The target is a BrxA/BrxB family bacilliredoxin from Bacilli.

Target sequence: MVYDSPIFLEIIQPMRKELTEIGFQELRSSDDVESAFAEKGITLCVVNSICGCAAGIARPAVAQAIAEGPKPDHMVTVFAGQDVEATQKARTYFKGYAPSSPSIAVLKDGNFVTLIERQQIEGHTTDDVKQKVQHALSQVQ

Starting nanobody binder, numbered sequentially along the chain: QVQLVESGGALVQPGGSLRLSCAASGFTISGKVARWYRQAPGKEREWVAGMLPGSKYISYEDSVKGRFTISRDDARNTVYLQMNSLKPEDTAVYYCNVFNRREYWGQGTQVTVSS

All structures and binding outcomes here are computed predictions, untested by experiment.

The binder's Gly31 grazes target Glu21, its Leu52 rests on Ala63 and Ala67, and its Phe99 lies against Ile66, Lys71 and Met75. What happens to affinity when Gly31Ser, Leu52Ser and Phe99Leu are introduced together?

Result: Predicted affinity falls sharply from the start, and no reliable binding pose emerges. Shrinking two hydrophobic side chains may cost packing, but no single substitution can be blamed.

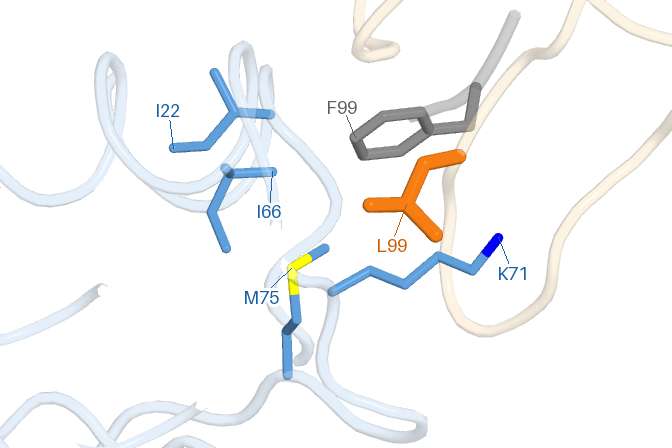
Phe99Leu near target Ile66, Lys71 and Met75, with the old side chain gray, the new one orange and target residues blue. Each close-up shows one of several predicted models, with close polar atoms joined by dashes; the text counts only contacts that most of the models share.

Binder Val33 touches target Ile22 and Ala67, Leu52 covers Ala63 and Ala67, and Tyr57 meets Gln64 and hydrogen-bonds to Glu68. Would Val33Ser, Leu52Tyr and Tyr57Leu leave the nanobody binding any differently?

Result: Yes, it is predicted to bind much more weakly, with no settled pose. Leucine cannot supply tyrosine's hydrogen bond, and the other substitutions may spoil the fit around Ala67.

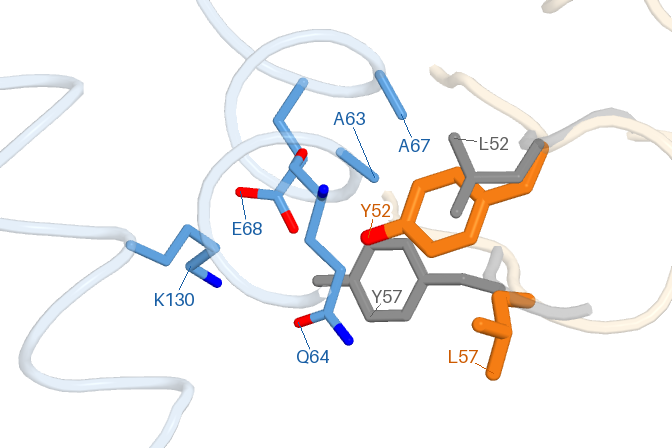
Leu52Tyr and Tyr57Leu, overlaid on the earlier pose, beside target Ala63, Gln64, Ala67 and Glu68.

In the binder's CDR3 loop, Asn100 leans on target Ile22 and shares a backbone-to-backbone hydrogen bond with Gly23. Does Asn100Ile compromise binding?

Result: Yes, modelled binding suffers badly, and the binder's placement becomes uncertain. Isoleucine has the same backbone atoms, so its branched side chain may instead disturb the loop shape that positions them.

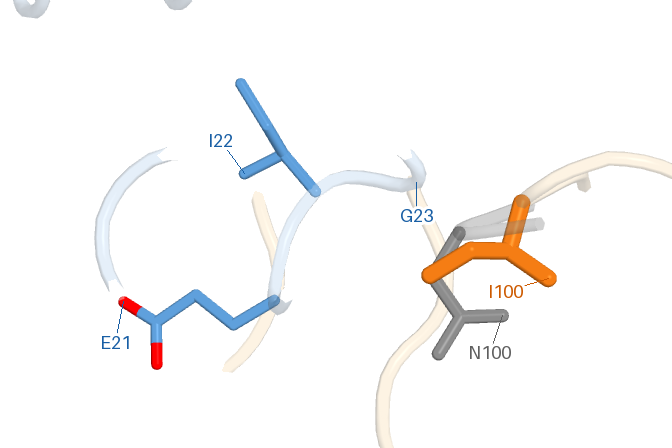
Asn100Ile beside target Glu21, Ile22 and Gly23.

Arg35, in the binder's CDR1, hydrogen-bonds to the backbone of target Ile66 and Gly69 and touches Ala67. What happens to affinity with Arg35Glu?

Result: Computed affinity drops steeply, leaving no dependable pose. Backbone carbonyls near a helix end suit a positive hydrogen-bond donor, and glutamate, a negative acceptor, probably cannot serve them.

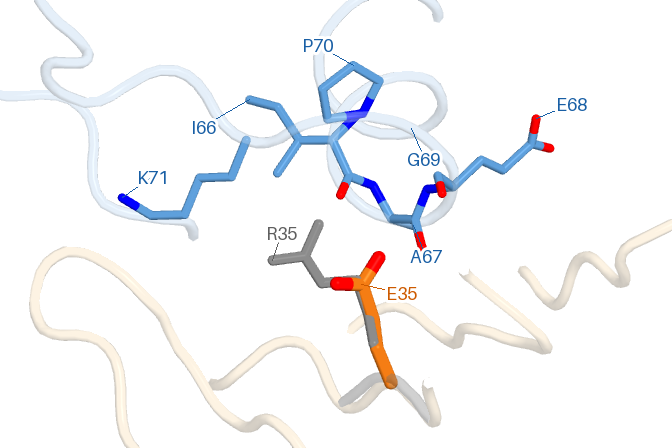
Arg35Glu, overlaid on the earlier pose, beside target Ile66 through Lys71.

Binder Val33 and Asn100 both contact target Ile22, while Glu103 in CDR3 rests against target Lys71. Would Val33Tyr, Asn100His and Glu103Asp change binding?

Result: Yes, predicted binding is far weaker, without a credible pose. The new rings might crowd Ile22, and aspartate shortens the reach toward Lys71, though these effects cannot be separated.

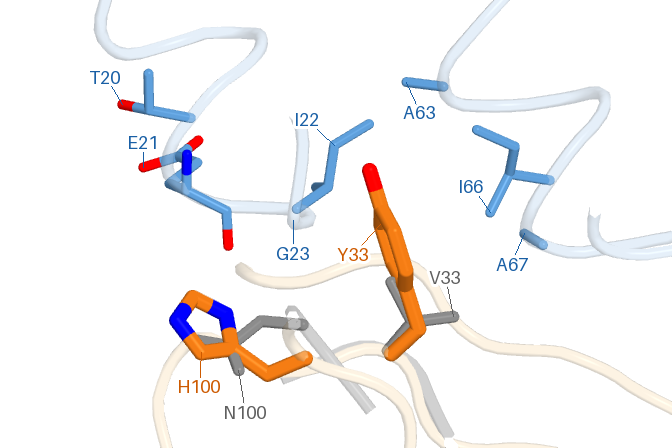
Val33Tyr and Asn100His, overlaid on the earlier pose, near target Ile22, Gly23 and Ala67.

Binder Arg101, also in CDR3, lies against target Gly23. Does Arg101Gly compromise binding?

Result: Yes, the predicted loss is large, and no clear pose remains. Glycine removes the side chain and may also make the loop too flexible.

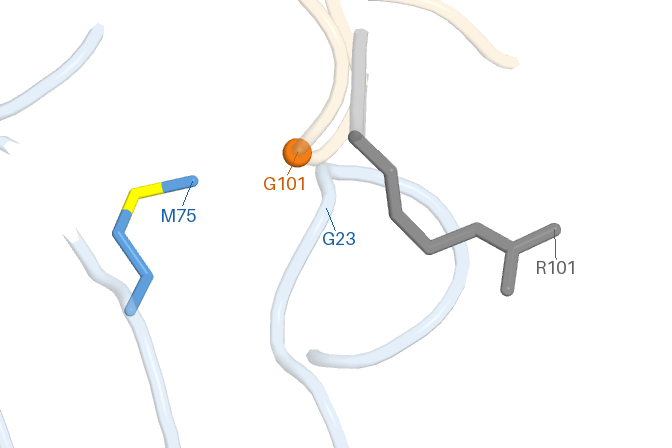
Arg101Gly near target Gly23 and Met75.

The starting binder is still the best design so far, and its Gly31 in CDR1 only brushes target Glu21. What happens to affinity with Gly31Leu?

Result: Predicted affinity rises, and Leu31 is carried forward. It too only brushes Glu21, so its contacts do not explain the gain. Replacing glycine may steady the loop.

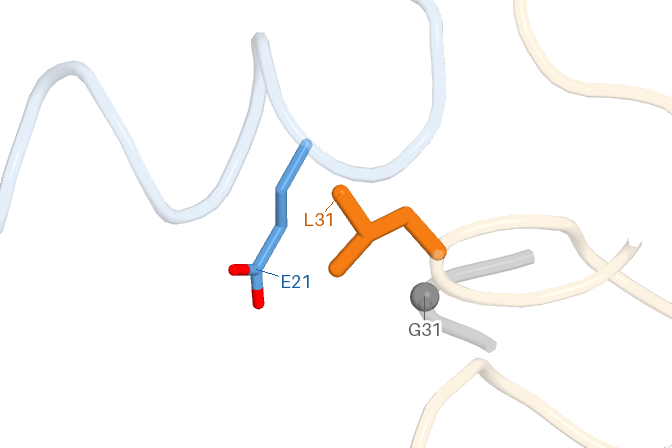
Gly31Leu beside target Glu21.

In the binder's CDR2, Gly50 just reaches target Ala67, and Leu52 covers Ala63 and Ala67. Binder Tyr57 now lies on Gln64 and Ala67 and hydrogen-bonds to Glu68 and Lys130. Would a mutant with Gly50Lys, Leu52Ser and Tyr57Phe bind differently from the best design so far?

Result: Yes, it is expected to bind far more weakly and cannot be placed reliably. Crowding by lysine, lost leucine packing and the missing tyrosine hydroxyl could each contribute.

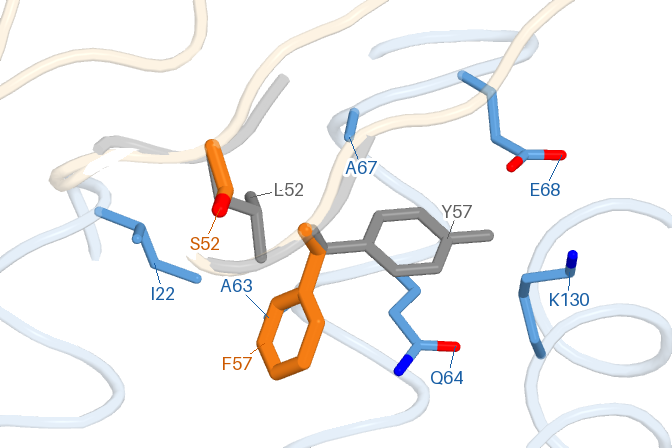
Tyr57Phe and Leu52Ser, overlaid on the earlier pose, near target Ala63, Ala67, Glu68 and Lys130.

Binder Leu31 skims target Glu21, Ala34 in CDR1 has no lasting target contact, and Glu103 touches Lys71. Do Leu31Gly, Ala34Leu and Glu103Asp compromise binding?

Result: Yes, computed binding is much poorer and the pose unresolved. This mutant undoes the helpful Leu31, and extra bulk at 34 might strain the nanobody's fold. Asp103 again appears alongside other substitutions, so its role is unclear.

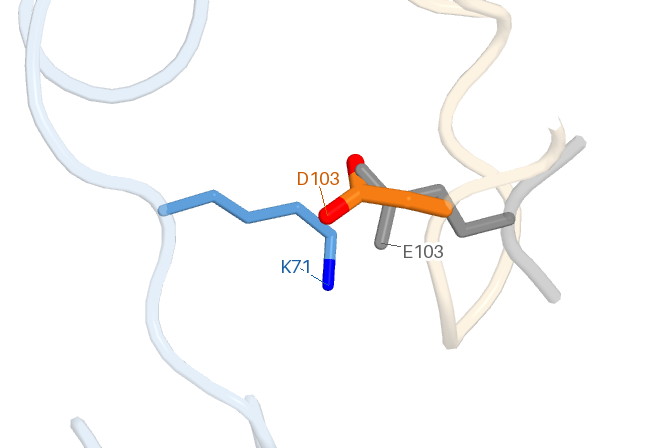
Glu103Asp, overlaid on the earlier pose, beside target Lys71.

Lys56 in the binder's CDR2 forms a salt bridge with target Glu21. What happens to affinity with Lys56Arg?

Result: Predicted affinity holds about steady, and Lys56 stays. Arginine keeps the charge but makes no persistent target contact, suggesting that this salt bridge adds little.

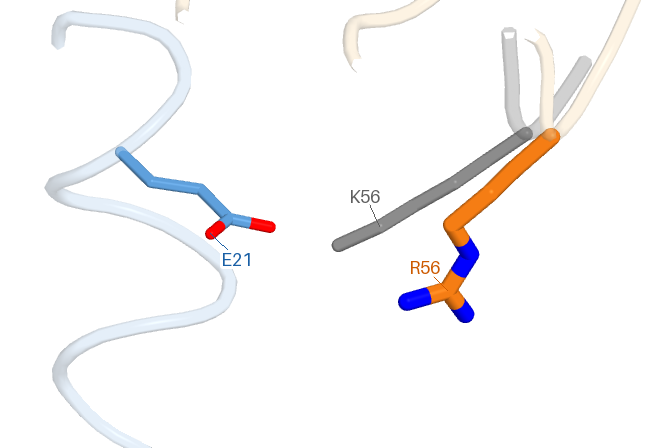
Lys56Arg near target Glu21.

Binder Phe99 in CDR3 sits among target Ile66, Lys71 and Met75. Would Phe99Trp leave the nanobody binding any differently?

Result: Yes, modelled binding is much weaker, with no convincing pose. The larger ring system probably does not fit this space.

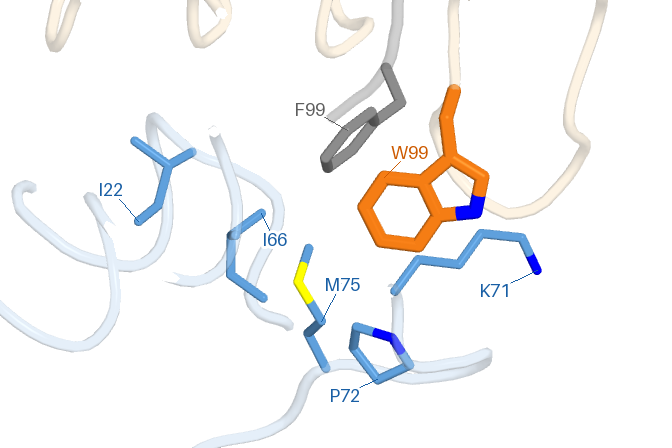
Phe99Trp among target Ile22, Ile66, Lys71 and Met75.

Binder Arg35 holds the backbone of target Ile66 and Gly69, Phe99 contacts Ile66, Lys71 and Met75, and Glu103 meets Lys71. Do Arg35Lys, Phe99Ile and Glu103Tyr compromise binding relative to the best design so far?

Result: No, they bring a large predicted improvement, and all three are carried forward. Lys35 hydrogen-bonds to the backbone of target Ile66 and Glu68 and still touches Ala67. Ile99 only grazes Ile22, Gly23, Ile66 and Met75. Tyr103 lies against Lys71 and hydrogen-bonds to the backbone of Pro72. Binder Trp105 also comes onto Lys71, while binder Arg101 leaves Gly23 and Gln25. Aromatic packing along the hydrocarbon stem of Lys71 may explain the gain, although no substitution is isolated.

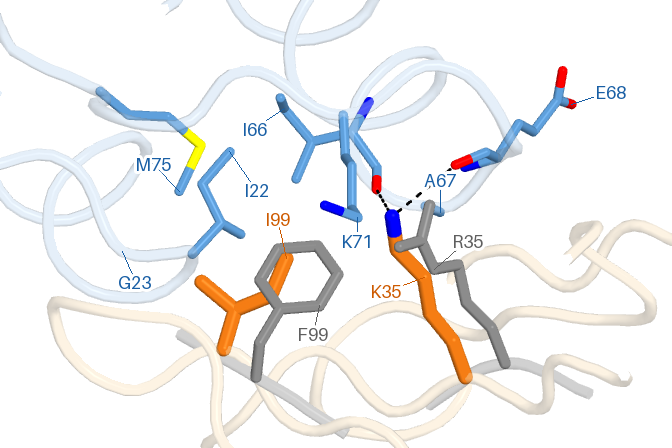
Arg35Lys and Phe99Ile near target Ile66, Glu68, Lys71 and Met75.

In this new best design so far, binder Tyr57 still rests on target Gln64 and Ala67 and hydrogen-bonds to Glu68 and Lys130. What happens to affinity with Tyr57Ser?

Result: Expected affinity falls greatly, and the pose becomes doubtful. Serine keeps a hydroxyl but lacks the ring that packs against the helix, and it is probably too short to reach the same partners.

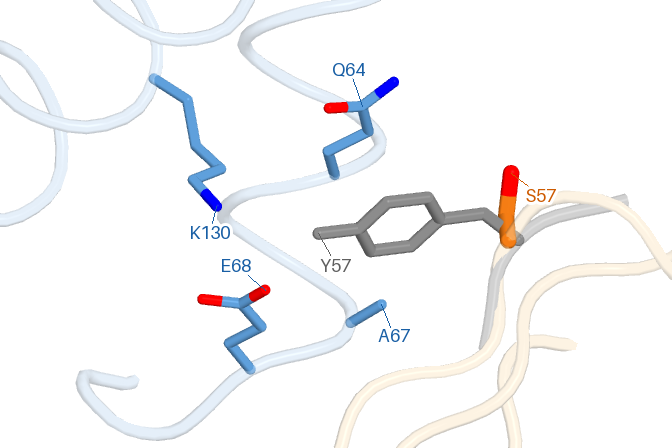
Tyr57Ser, overlaid on the earlier pose, near target Gln64, Ala67, Glu68 and Lys130.

Binder Tyr103 engages target Lys71 and the backbone of Pro72. Would Tyr103Arg change binding?

Result: Yes, predicted binding is far weaker. Arg103 forms a salt bridge with target Asp73 but brings positive charge close to Lys71, and binder Trp105 loses its contact with that lysine. Repulsion and lost packing likely outweigh the new bridge.

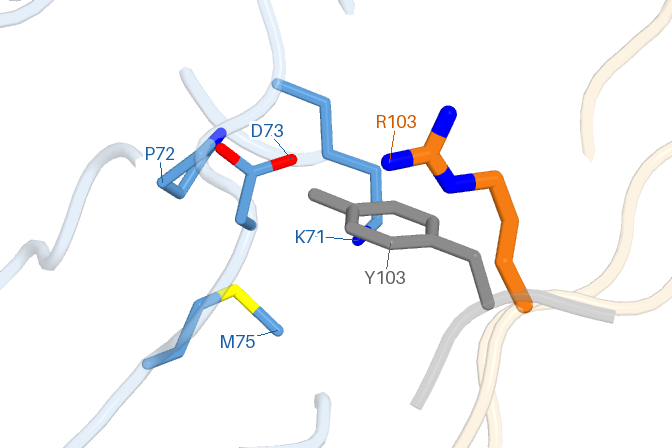
Tyr103Arg beside target Lys71, Pro72 and Asp73.

Binder Leu31 lightly touches target Glu21, Ile99 skims the patch around Ile66 and Met75, and Tyr103 holds Lys71 and Pro72. Do Leu31Gly, Ile99Leu and Tyr103Asp compromise binding?

Result: Yes, computed binding deteriorates severely. Leu99 rests on target Met75, and Asp103 lies against Lys71 and forms a salt bridge with it. However, binder Lys35 loses its hydrogen bond to the Glu68 backbone, and Trp105 again leaves Lys71. Charge pairing apparently cannot offset the combined losses, which include Leu31.

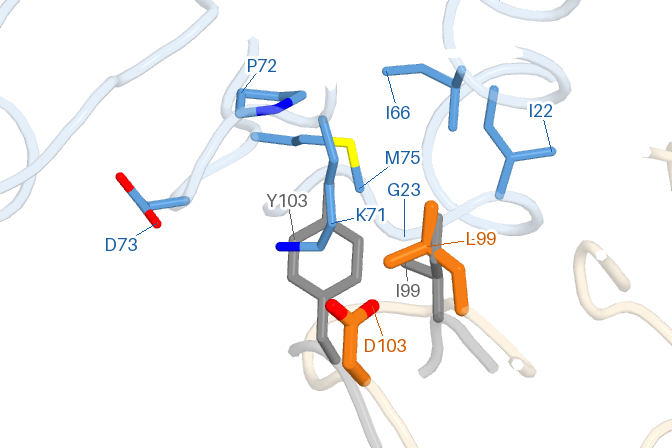
Ile99Leu and Tyr103Asp near target Ile66, Lys71, Pro72 and Met75.

The best design overall carries Gly31Leu, Arg35Lys, Phe99Ile and Glu103Tyr. It is predicted to bind far better than the start, with a confidently modelled interface.

Final sequence: QVQLVESGGALVQPGGSLRLSCAASGFTISLKVAKWYRQAPGKEREWVAGMLPGSKYISYEDSVKGRFTISRDDARNTVYLQMNSLKPEDTAVYYCNVINRRYYWGQGTQVTVSS

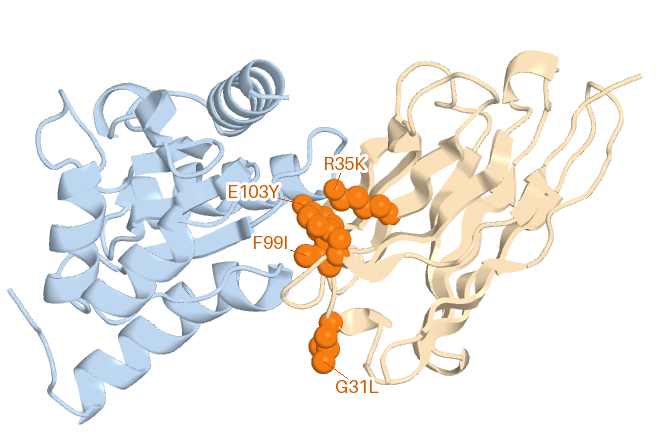
The whole final complex, with the target pale blue, the binder pale orange and the substituted side chains as orange spheres.

The predictions favor a binder that covers the target's helix from Ala63 to Ala67 and the following loop through Pro72. Binder position 35 suits a positive donor for the target backbone, which framework Tyr37 and Trp47 also engage. Tyrosine at 57 combines ring packing with hydrogen bonds to target Glu68 and Lys130, helped at Glu68 by binder Ser59. The modest hydrophobic side chains of binder Val33, Leu52 and Pro53 cover target Ile22, Ala63 and Ala67. Tyrosine at 103, together with Trp105, suits target Lys71, and is favored in combination with Lys35 and a compact Ile99. Leucine is preferred to glycine at 31, for reasons its contacts leave open.

The predictions argue against a negative charge at 35, serine at 57, tryptophan at 99, isoleucine at 100 and glycine at 101. They also discourage trading Tyr103 for a charged residue, even one that gains a salt bridge.